A leucine on one of the target's helices sits where several side chains of a small helical binder converge. The target is a bacteriophage T5 Orf172 DNA-binding domain-containing protein, and its partner is a 73-residue minibinder. All structures and binding outcomes here come from computer prediction, not from measurement.

Target sequence: MSDIIYVLTNEAMPGYVKIGKTSTNLEQRIRELSASTSVPMPFTPHYACTVANATFVERQLHDAFGDNRVNPKREFFAIDPERVVAALKLAQIEDITPGHDIVDSPEDQRALDEARERRGRFNFDMVNIPLGAELHFSRDNTITARVIGRTGSESIEFNGRPTSLSAAAQEVLGYRNVVSGTAHWSYEGETLDERRRRMDESE

Starting binder: MSEEEIKEIRKEYRKSVEEYVKENPDVTEEEVVEELAPKVMEKLKELTDTKESKAAVRMMLYRMGTVVKKERR

The predicted pose of the binder on its target:
């Protein structure tokens, strides 16, 4: 068994990440966490890696991101998961992020699929962003994209070519897993997910 | 930091870890971190001085200490 650090997200709790460790099977650990009655959706493994000492690494991460911790008794952080991944890249031995969903039932898979479909049907009119607007990558404001369509696979121009929010974000991050484009691009100081959630609640 | 910058930092400080472990054969990984992390952070101060980068450096040095100690056994 290896020392494993995981970074989890949950569609029911956008903007939060769980940072934890396990010495046992990663997928089984995620199933256990997802089976809690207080968690309405299964967890999604955003990143997972082996490290030399998971107890030490977890302690360093919890300390480094302590200002973003929601409750000192809980291991949840209001932070972009990519900041955690960036720190982990210096500690990791091997990236073991699962390339598939970890679910126990068809009902859980349908719930995930529906949540992602709603998120994937994003359009810029929902958040009052006009054509021609400039978006900034949330981790690096020098990386920009321009809005050229309301929605779809060619809704932005990035590096001189039409593409999607998700494809551009995945290219910037270099990850094998699909990423949420609306979680990684910002307008007027907030991510597109934050802006959509704020505007949905105002209705 | 770029991946190329990370690789160069790893190469430079691996040698420091090797020297320290050689001079202190019974040293723990945490002792390696406490001795060397302030020196690394002082050199990186103009590039970064965040809790995130400090944690990353500490985790990197821990890993290097583990590798170096295994190689000497």
């Amino acid at each position: 068994m290896s020392d494993i650090i995981y970074v989890l997200t949950n569609e029911a709790m956008p903007g939060y990440v769980k940072i934890g460790k396990t010495s046992t099977n990663l997928e089984q650990r995620i199933r256990e966490l997802s089976a809690s009655t207080s968690v309405p959706m299964p967890f999604t493994p955003h990143y997972a890696c082996t490290v030399a000492n998971a107890t030490f690494v977890e302690r360093q991460l919890h300390d480094a991101f302590g200002d973003n911790r929601v409750n000192p008794k809980r291991e949840f952080f209001a932070i972009d998961p990519e900041r955690v991944v960036a720190a982990l890249k210096l500690a990791q031995i091997e990236d073991i992020t699962p390339g598939h969903d970890i679910v126990d039932s068809p009902e859980d898979q349908r719930a995930l699929d529906e949540a992602r479909e709603r998120r994937g049907r994003f359009n810029f009119d929902m958040v009052n962003i006009p054509l021609g607007a400039e978006l900034h990558f949330s981790r690096d404001n020098t990386i920009t994209a321009r809005v050229i369509g309301r929605t779809g696979s060619e809704s932005i121009e990035f590096n001189g070519r039409p593409t999607s929010l998700s494809a551009a974000a995945q290219e910037v991050l270099g990850y094998r897993n699909v990423v949420s484009g609306t979680a990684h691009w910002s307008y007027e100081g907030e991510t597109l997910d934050e802006r959509r959630r704020r505007m949905d609640e105002s209705e | 930091m770029s991946e190329e910058e990370i690789k160069e930092i790893r190469k430079e400080y691996r040698k420091s870890v090797e020297e320290y472990v050689k001079e202190n054969p019974d040293v723990t990984e945490e002792e390696v971190v406490e001795e060397l992390a302030p020196k690394v952070m002082e050199k990186l101060k103009e590039l970064t001085d965040t809790k995130e980068s400090k944690a990353a450096v500490r985790m990197m040095l821990y890993r290097m200490g583990t590798v170096v100690k295994k190689e000497r056994r």

That leucine is the target's L90, touched by the binder's I6, R10, A56 and M60. The binder's third helix supplies most of the interface, while its first helix reaches L90 and its second meets the target's F56. Every mutation is in the binder and is made on the running best, initially this starting design.

## Design 1: A55->E

With A55->E, computed binding drops sharply. The alanine, on the third helix, rests against the target's Q60, whereas the mutant has no reliable bound arrangement. A tight spot between helices probably has little room for a longer, charged side chain.

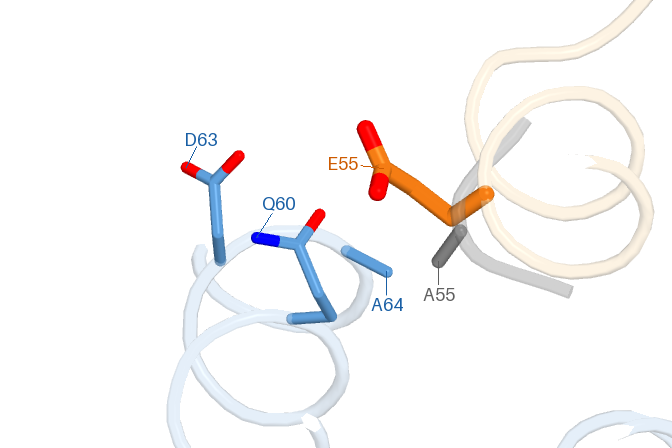
A55->E near the target's Q60, D63 and A64, with the old side chain gray, the new one orange and target residues blue. Here and below, any dashes link polar atoms that lie close in one sampled model; a bond that most other predictions lack is treated as absent in the text.

## Design 2: R63->I

R63->I makes the modelled interaction much weaker. Further along the same helix, the arginine lies against the target's A91. The mutant cannot be placed with confidence, perhaps because short, branched isoleucine lacks arginine's reach and polar tip.

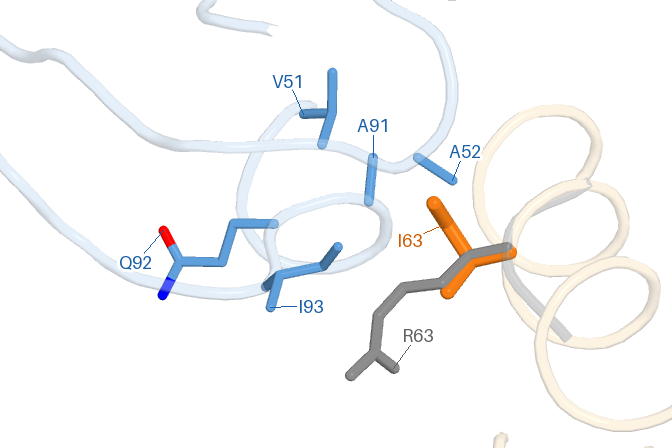
R63->I laid onto the earlier pose, near the target's A91, Q92 and I93.

## Design 3: A56->D + Y62->W

The pair A56->D + Y62->W is expected to hurt badly. The binder's A56 touches the target's L90, while Y62 lies across the target's A52, N53 and F56 and hydrogen-bonds to N53. No dependable complex emerges. Aspartate brings charge to a greasy surface and tryptophan removes the tyrosine hydroxyl, so either could be responsible.

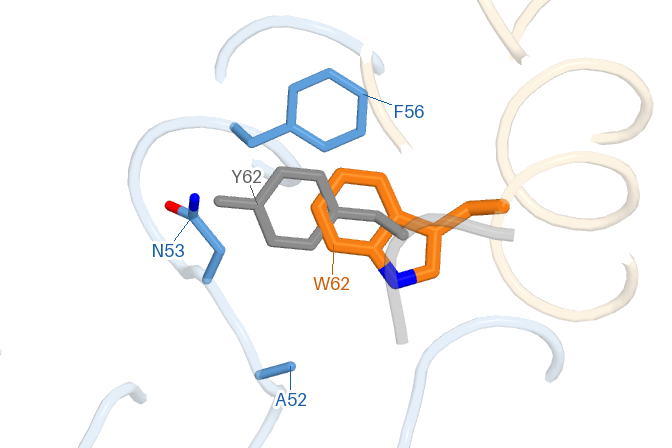
Y62->W beside the target's A52, N53 and F56.

## Design 4: A56->W

Computed binding goes down with A56->W. The tryptophan keeps alanine's contact with the target's L90 and adds A87. Elsewhere, the binder's A55 gains the target's A64, but its M59 loses the target's V57. The large ring may nudge the helix out of its seat, so extra contact need not mean a better fit.

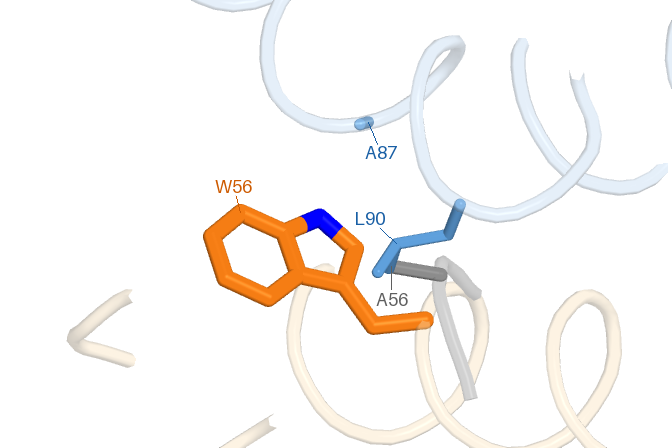
A56->W against the target's A87 and L90.

## Design 5: E52->W

The modelled interaction is far weaker after E52->W. This third-helix glutamate leans on the target's F65 and forms a salt bridge with its R83. Tryptophan might suit an aromatic neighbour, but it offers arginine no opposite charge, and the binder's placement becomes uncertain.

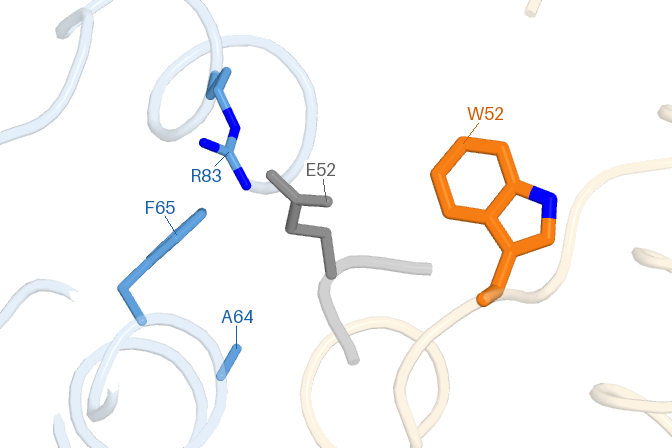
E52->W superposed on the earlier pose, near the target's A64, F65 and R83.

## Design 6: E52->M

E52->M also sends computed binding steeply down, leaving no trustworthy pose. Methionine is flexible and close to glutamate in size, so bulk alone is an unlikely explanation. What it shares with tryptophan is the missing negative charge opposite the target's R83.

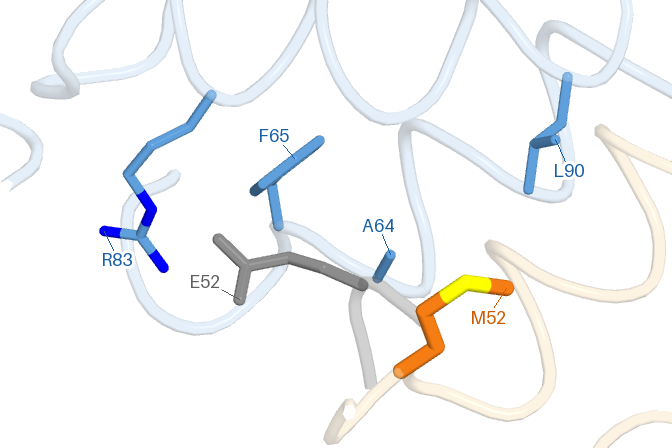
E52->M laid onto the earlier pose, with the target's F65 and R83 nearby.

## Design 7: Y62->I + T66->Q

Together, Y62->I + T66->Q greatly weaken the modelled interaction. Both original residues touch the target's A52, and the tyrosine also meets N53 and F56. Isoleucine has neither a ring to lay on F56 nor a hydroxyl for N53, and glutamine may be too long for threonine's place. The prediction settles on no clear complex, and the two effects cannot be separated.

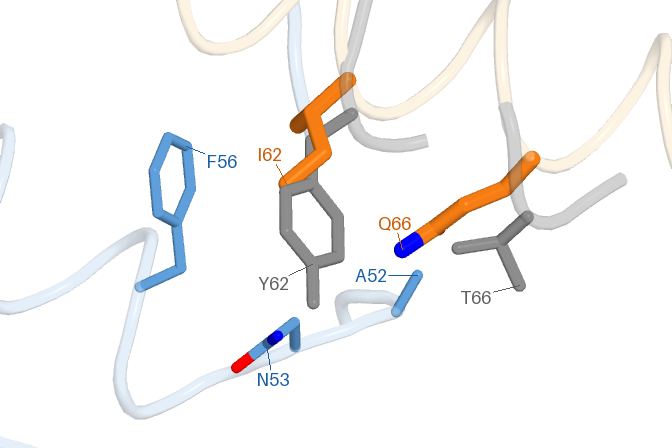
Y62->I + T66->Q near the target's A52, N53 and F56.

## Design 8: R58->G + R63->K

A large loss in computed binding follows R58->G + R63->K, with no convincing docked structure. The binder's R58 lies along the target's Q60 and hydrogen-bonds to it. Glycine removes that side chain and tends to loosen helices. Lysine keeps the charge of R63, beside the target's A91, but lacks its broad guanidinium group. Either change could contribute.

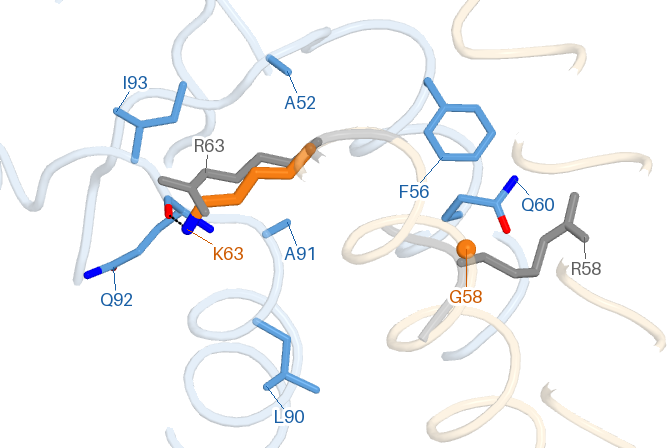
R58->G + R63->K, with target residues including Q60, A91 and Q92.

## Design 9: A56->Y

A56->Y is expected to hurt. Like tryptophan, tyrosine extends the contact from the target's L90 to A87. Again the binder's A55 picks up the target's A64 while M59 lets go of V57. The same rearrangement with different rings suggests that this position is better left small.

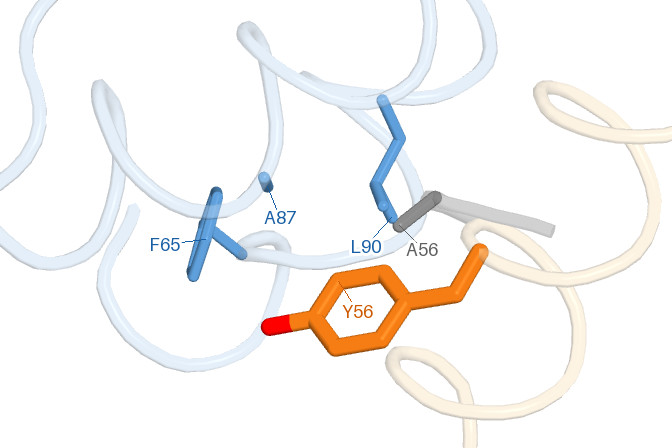
A56->Y among the target's F65, A87 and L90.

## Design 10: V33->M + E52->K

Computed binding falls a long way with V33->M + E52->K, and the pose becomes unreliable. The second-helix valine touches the target's F56, where methionine would need more room. Lysine replaces the salt-bridge partner of the target's R83 with a like charge. That fits the earlier results at position 52, though the methionine may share the blame.

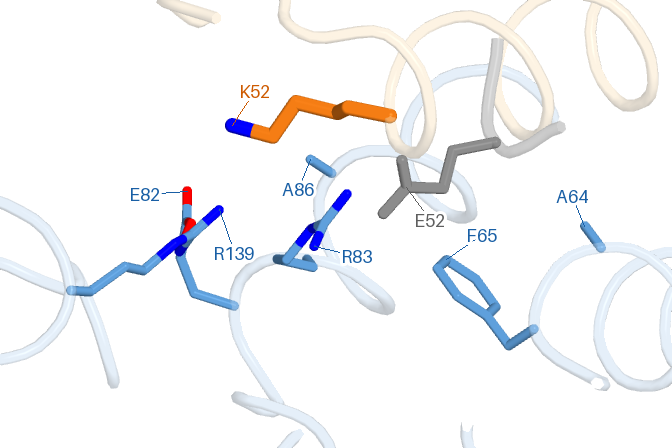
E52->K near the target's F65, E82 and R83.

## Design 11: K45->P

K45->P makes the modelled interaction much stronger. The position lies in the loop between the binder's second and third helices, and neither lysine nor proline makes a lasting contact with the target, so contacts do not explain the gain. Proline restricts the backbone and may help hold the helices in register. This design becomes the running best.

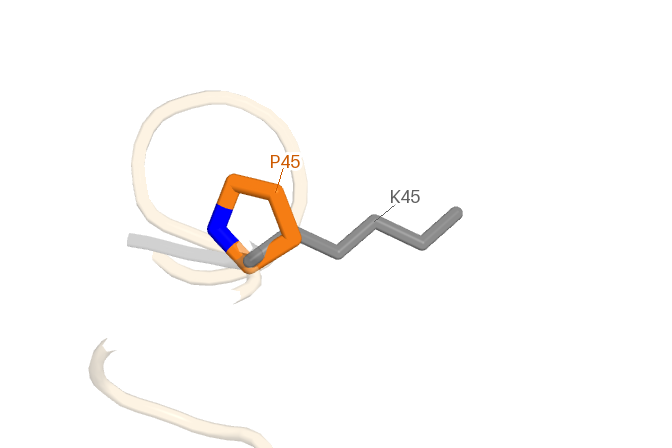
K45->P, with no target residue close enough to be drawn.

## Design 12: M59->Q

With M59->Q, computed binding goes down heavily. The methionine sits mid-interface, among the target's V57, Q60, L61, A87 and A91. Glutamine is similar in length, but its amide would find few hydrogen-bond partners in this mostly nonpolar pocket. That probably explains why no credible complex is predicted.

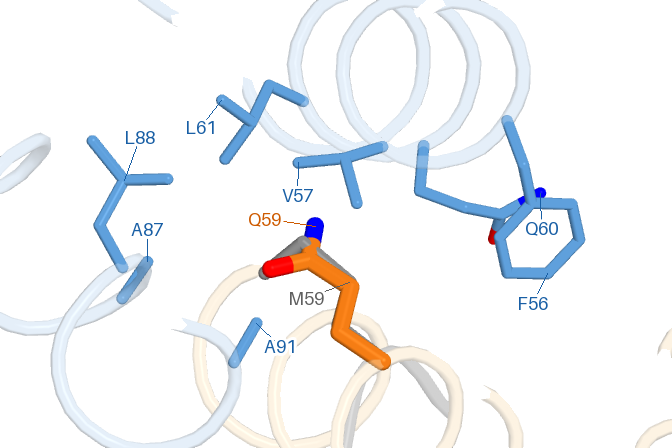
M59->Q among target residues including V57, L61, A87 and A91.

## Design 13: E30->Q + M59->E

E30->Q + M59->E is expected to hurt severely. On the second helix, E30 touches the target's F56 and forms a salt bridge with its R59, which neutral glutamine cannot do. Glutamate at binder position 59 would bury a charge in the nonpolar pocket. The binder has no well-defined placement, consistent with design 12, but the cost of E30->Q alone is unknown.

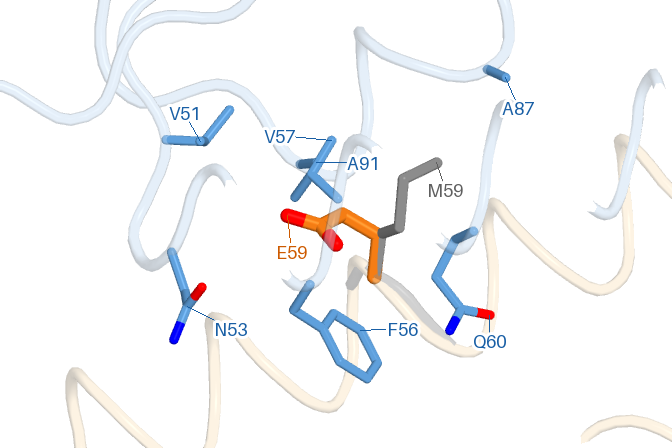
M59->E laid onto the earlier pose, near the target's V57, Q60, A87 and A91.

## Design 14: V21->I + M64->L

Computed binding goes up with V21->I + M64->L. These positions, on the first and third helices, have no persistent target contact before or after. Elsewhere, the binder's I9 now touches the target's L90, and R10 adds hydrogen bonds to the backbone of L90 and Q92, while M59 loses A91. Altered packing within the binder may seat its first helix better, though neither mutation can be credited alone. Both join K45->P in the running best.

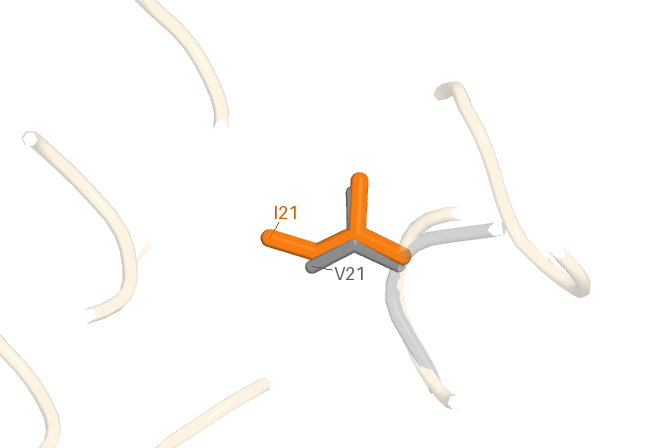
V21->I, with no target residue near enough to show.

## Design 15: R10->K + R58->W

The modelled interaction weakens greatly with R10->K + R58->W. The binder's R10 hydrogen-bonds to the target's backbone at K89, L90 and Q92. Lysine still touches L90 but keeps only the bond to K89. Tryptophan gives up R58's hydrogen bond to the target's Q60 and merely grazes F56 and Q60.

The binder's I9 also loses L90 and its E30 loses F56, although M59 regains A91. The lost hydrogen bonds are a plausible cause, with each mutation's share unresolved.

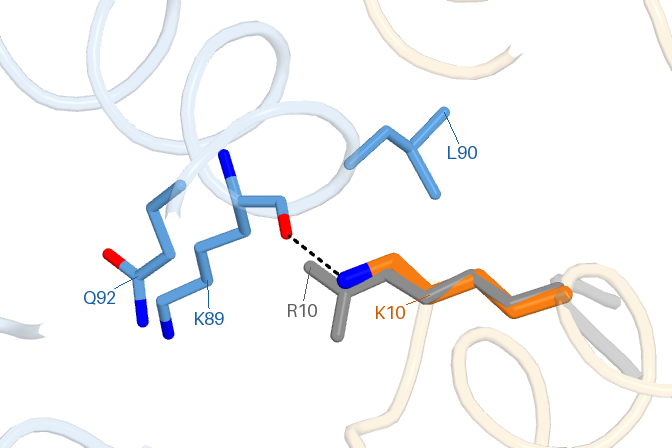
R10->K beside the target's K89, L90 and Q92, with the old binder laid onto the new pose.

## Design 16: K43->E

K43->E is expected to help. Neither side chain at this second-helix position stays in touch with the target, so no direct contact accounts for the result. The charge reversal might improve the binder's own electrostatic balance. The mutation is carried into the running best.

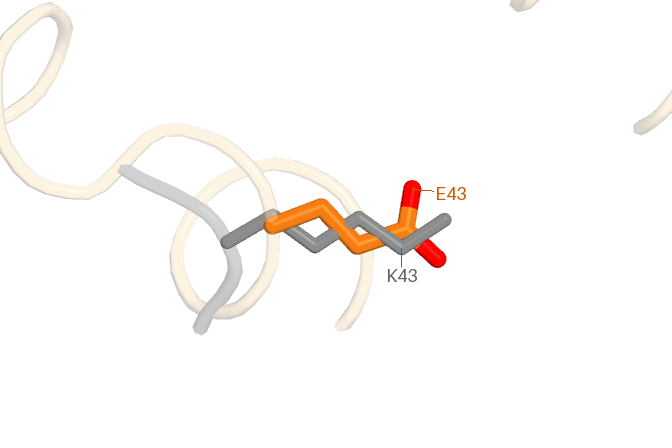
K43->E, with no target residue within drawing range.

## Design 17: E52->I

After E52->I, computed binding is far lower. Isoleucine keeps the contact with the target's F65 and adds A64, but the salt bridge to R83 is gone. The binder's V40 and L44 now meet the target's L90, and L47 meets A86. Meanwhile M1 and I6 leave L90, and R10 loses its bond to that residue's backbone. The binder appears to shift without its charged anchor, and the mutation is not kept.

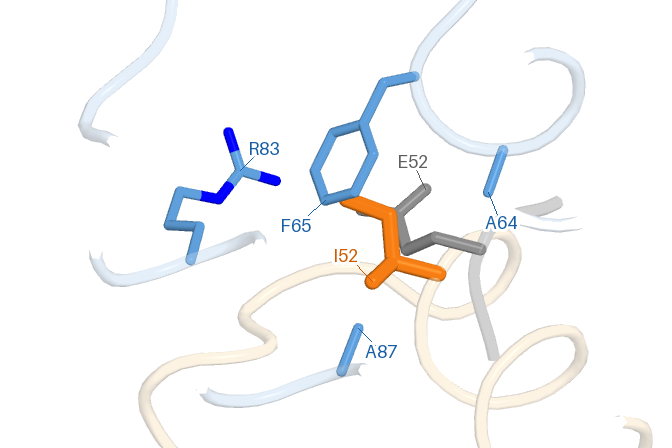
E52->I near the target's A64, F65, R83 and A87.

## What the predictions favor

The best design overall is design 16, which carries V21->I + K43->E + K45->P + M64->L. Its modelled interaction is much stronger than that of the start, and its interface is predicted with confidence.

Final binder: MSEEEIKEIRKEYRKSVEEYIKENPDVTEEEVVEELAPKVMEELPELTDTKESKAAVRMMLYRLGTVVKKERR

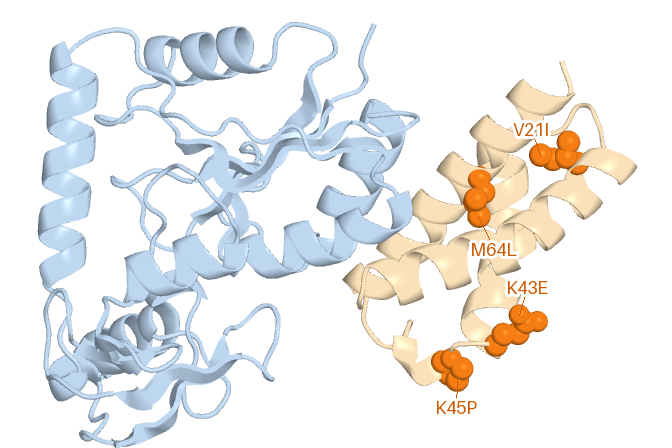
The final complex, with the target pale blue, the binder pale orange and the side chains that differ from the start as orange spheres.

The predictions favor a nonpolar centre: methionine at binder position 59, among the target's V57, L61 and A87, with small alanines nearby at 55 and 56. In the final model, the binder's M1, I6, I9 and M60 cover the target's L90.

Around that centre, they favor matched polar partners, most clearly glutamate at binder position 52 facing the target's R83. Arginine is preferred to isoleucine at 63, where it finally meets the target's A91, I93 and Q92 backbone. Other binder residues look worth keeping, though they were changed only in pairs: R10 for the target's backbone from K89 to Q92, R58 for Q60, Y62 for N53 and F56, and E30 for the target's R59.

The changes to avoid are polar groups in the methionine pocket, charge or bulk at the small alanines, and loss of the acid at binder position 52. Every predicted gain came from positions without steady target contact, which favors preserving the contact side chains and tuning the loop and helices that hold them in place.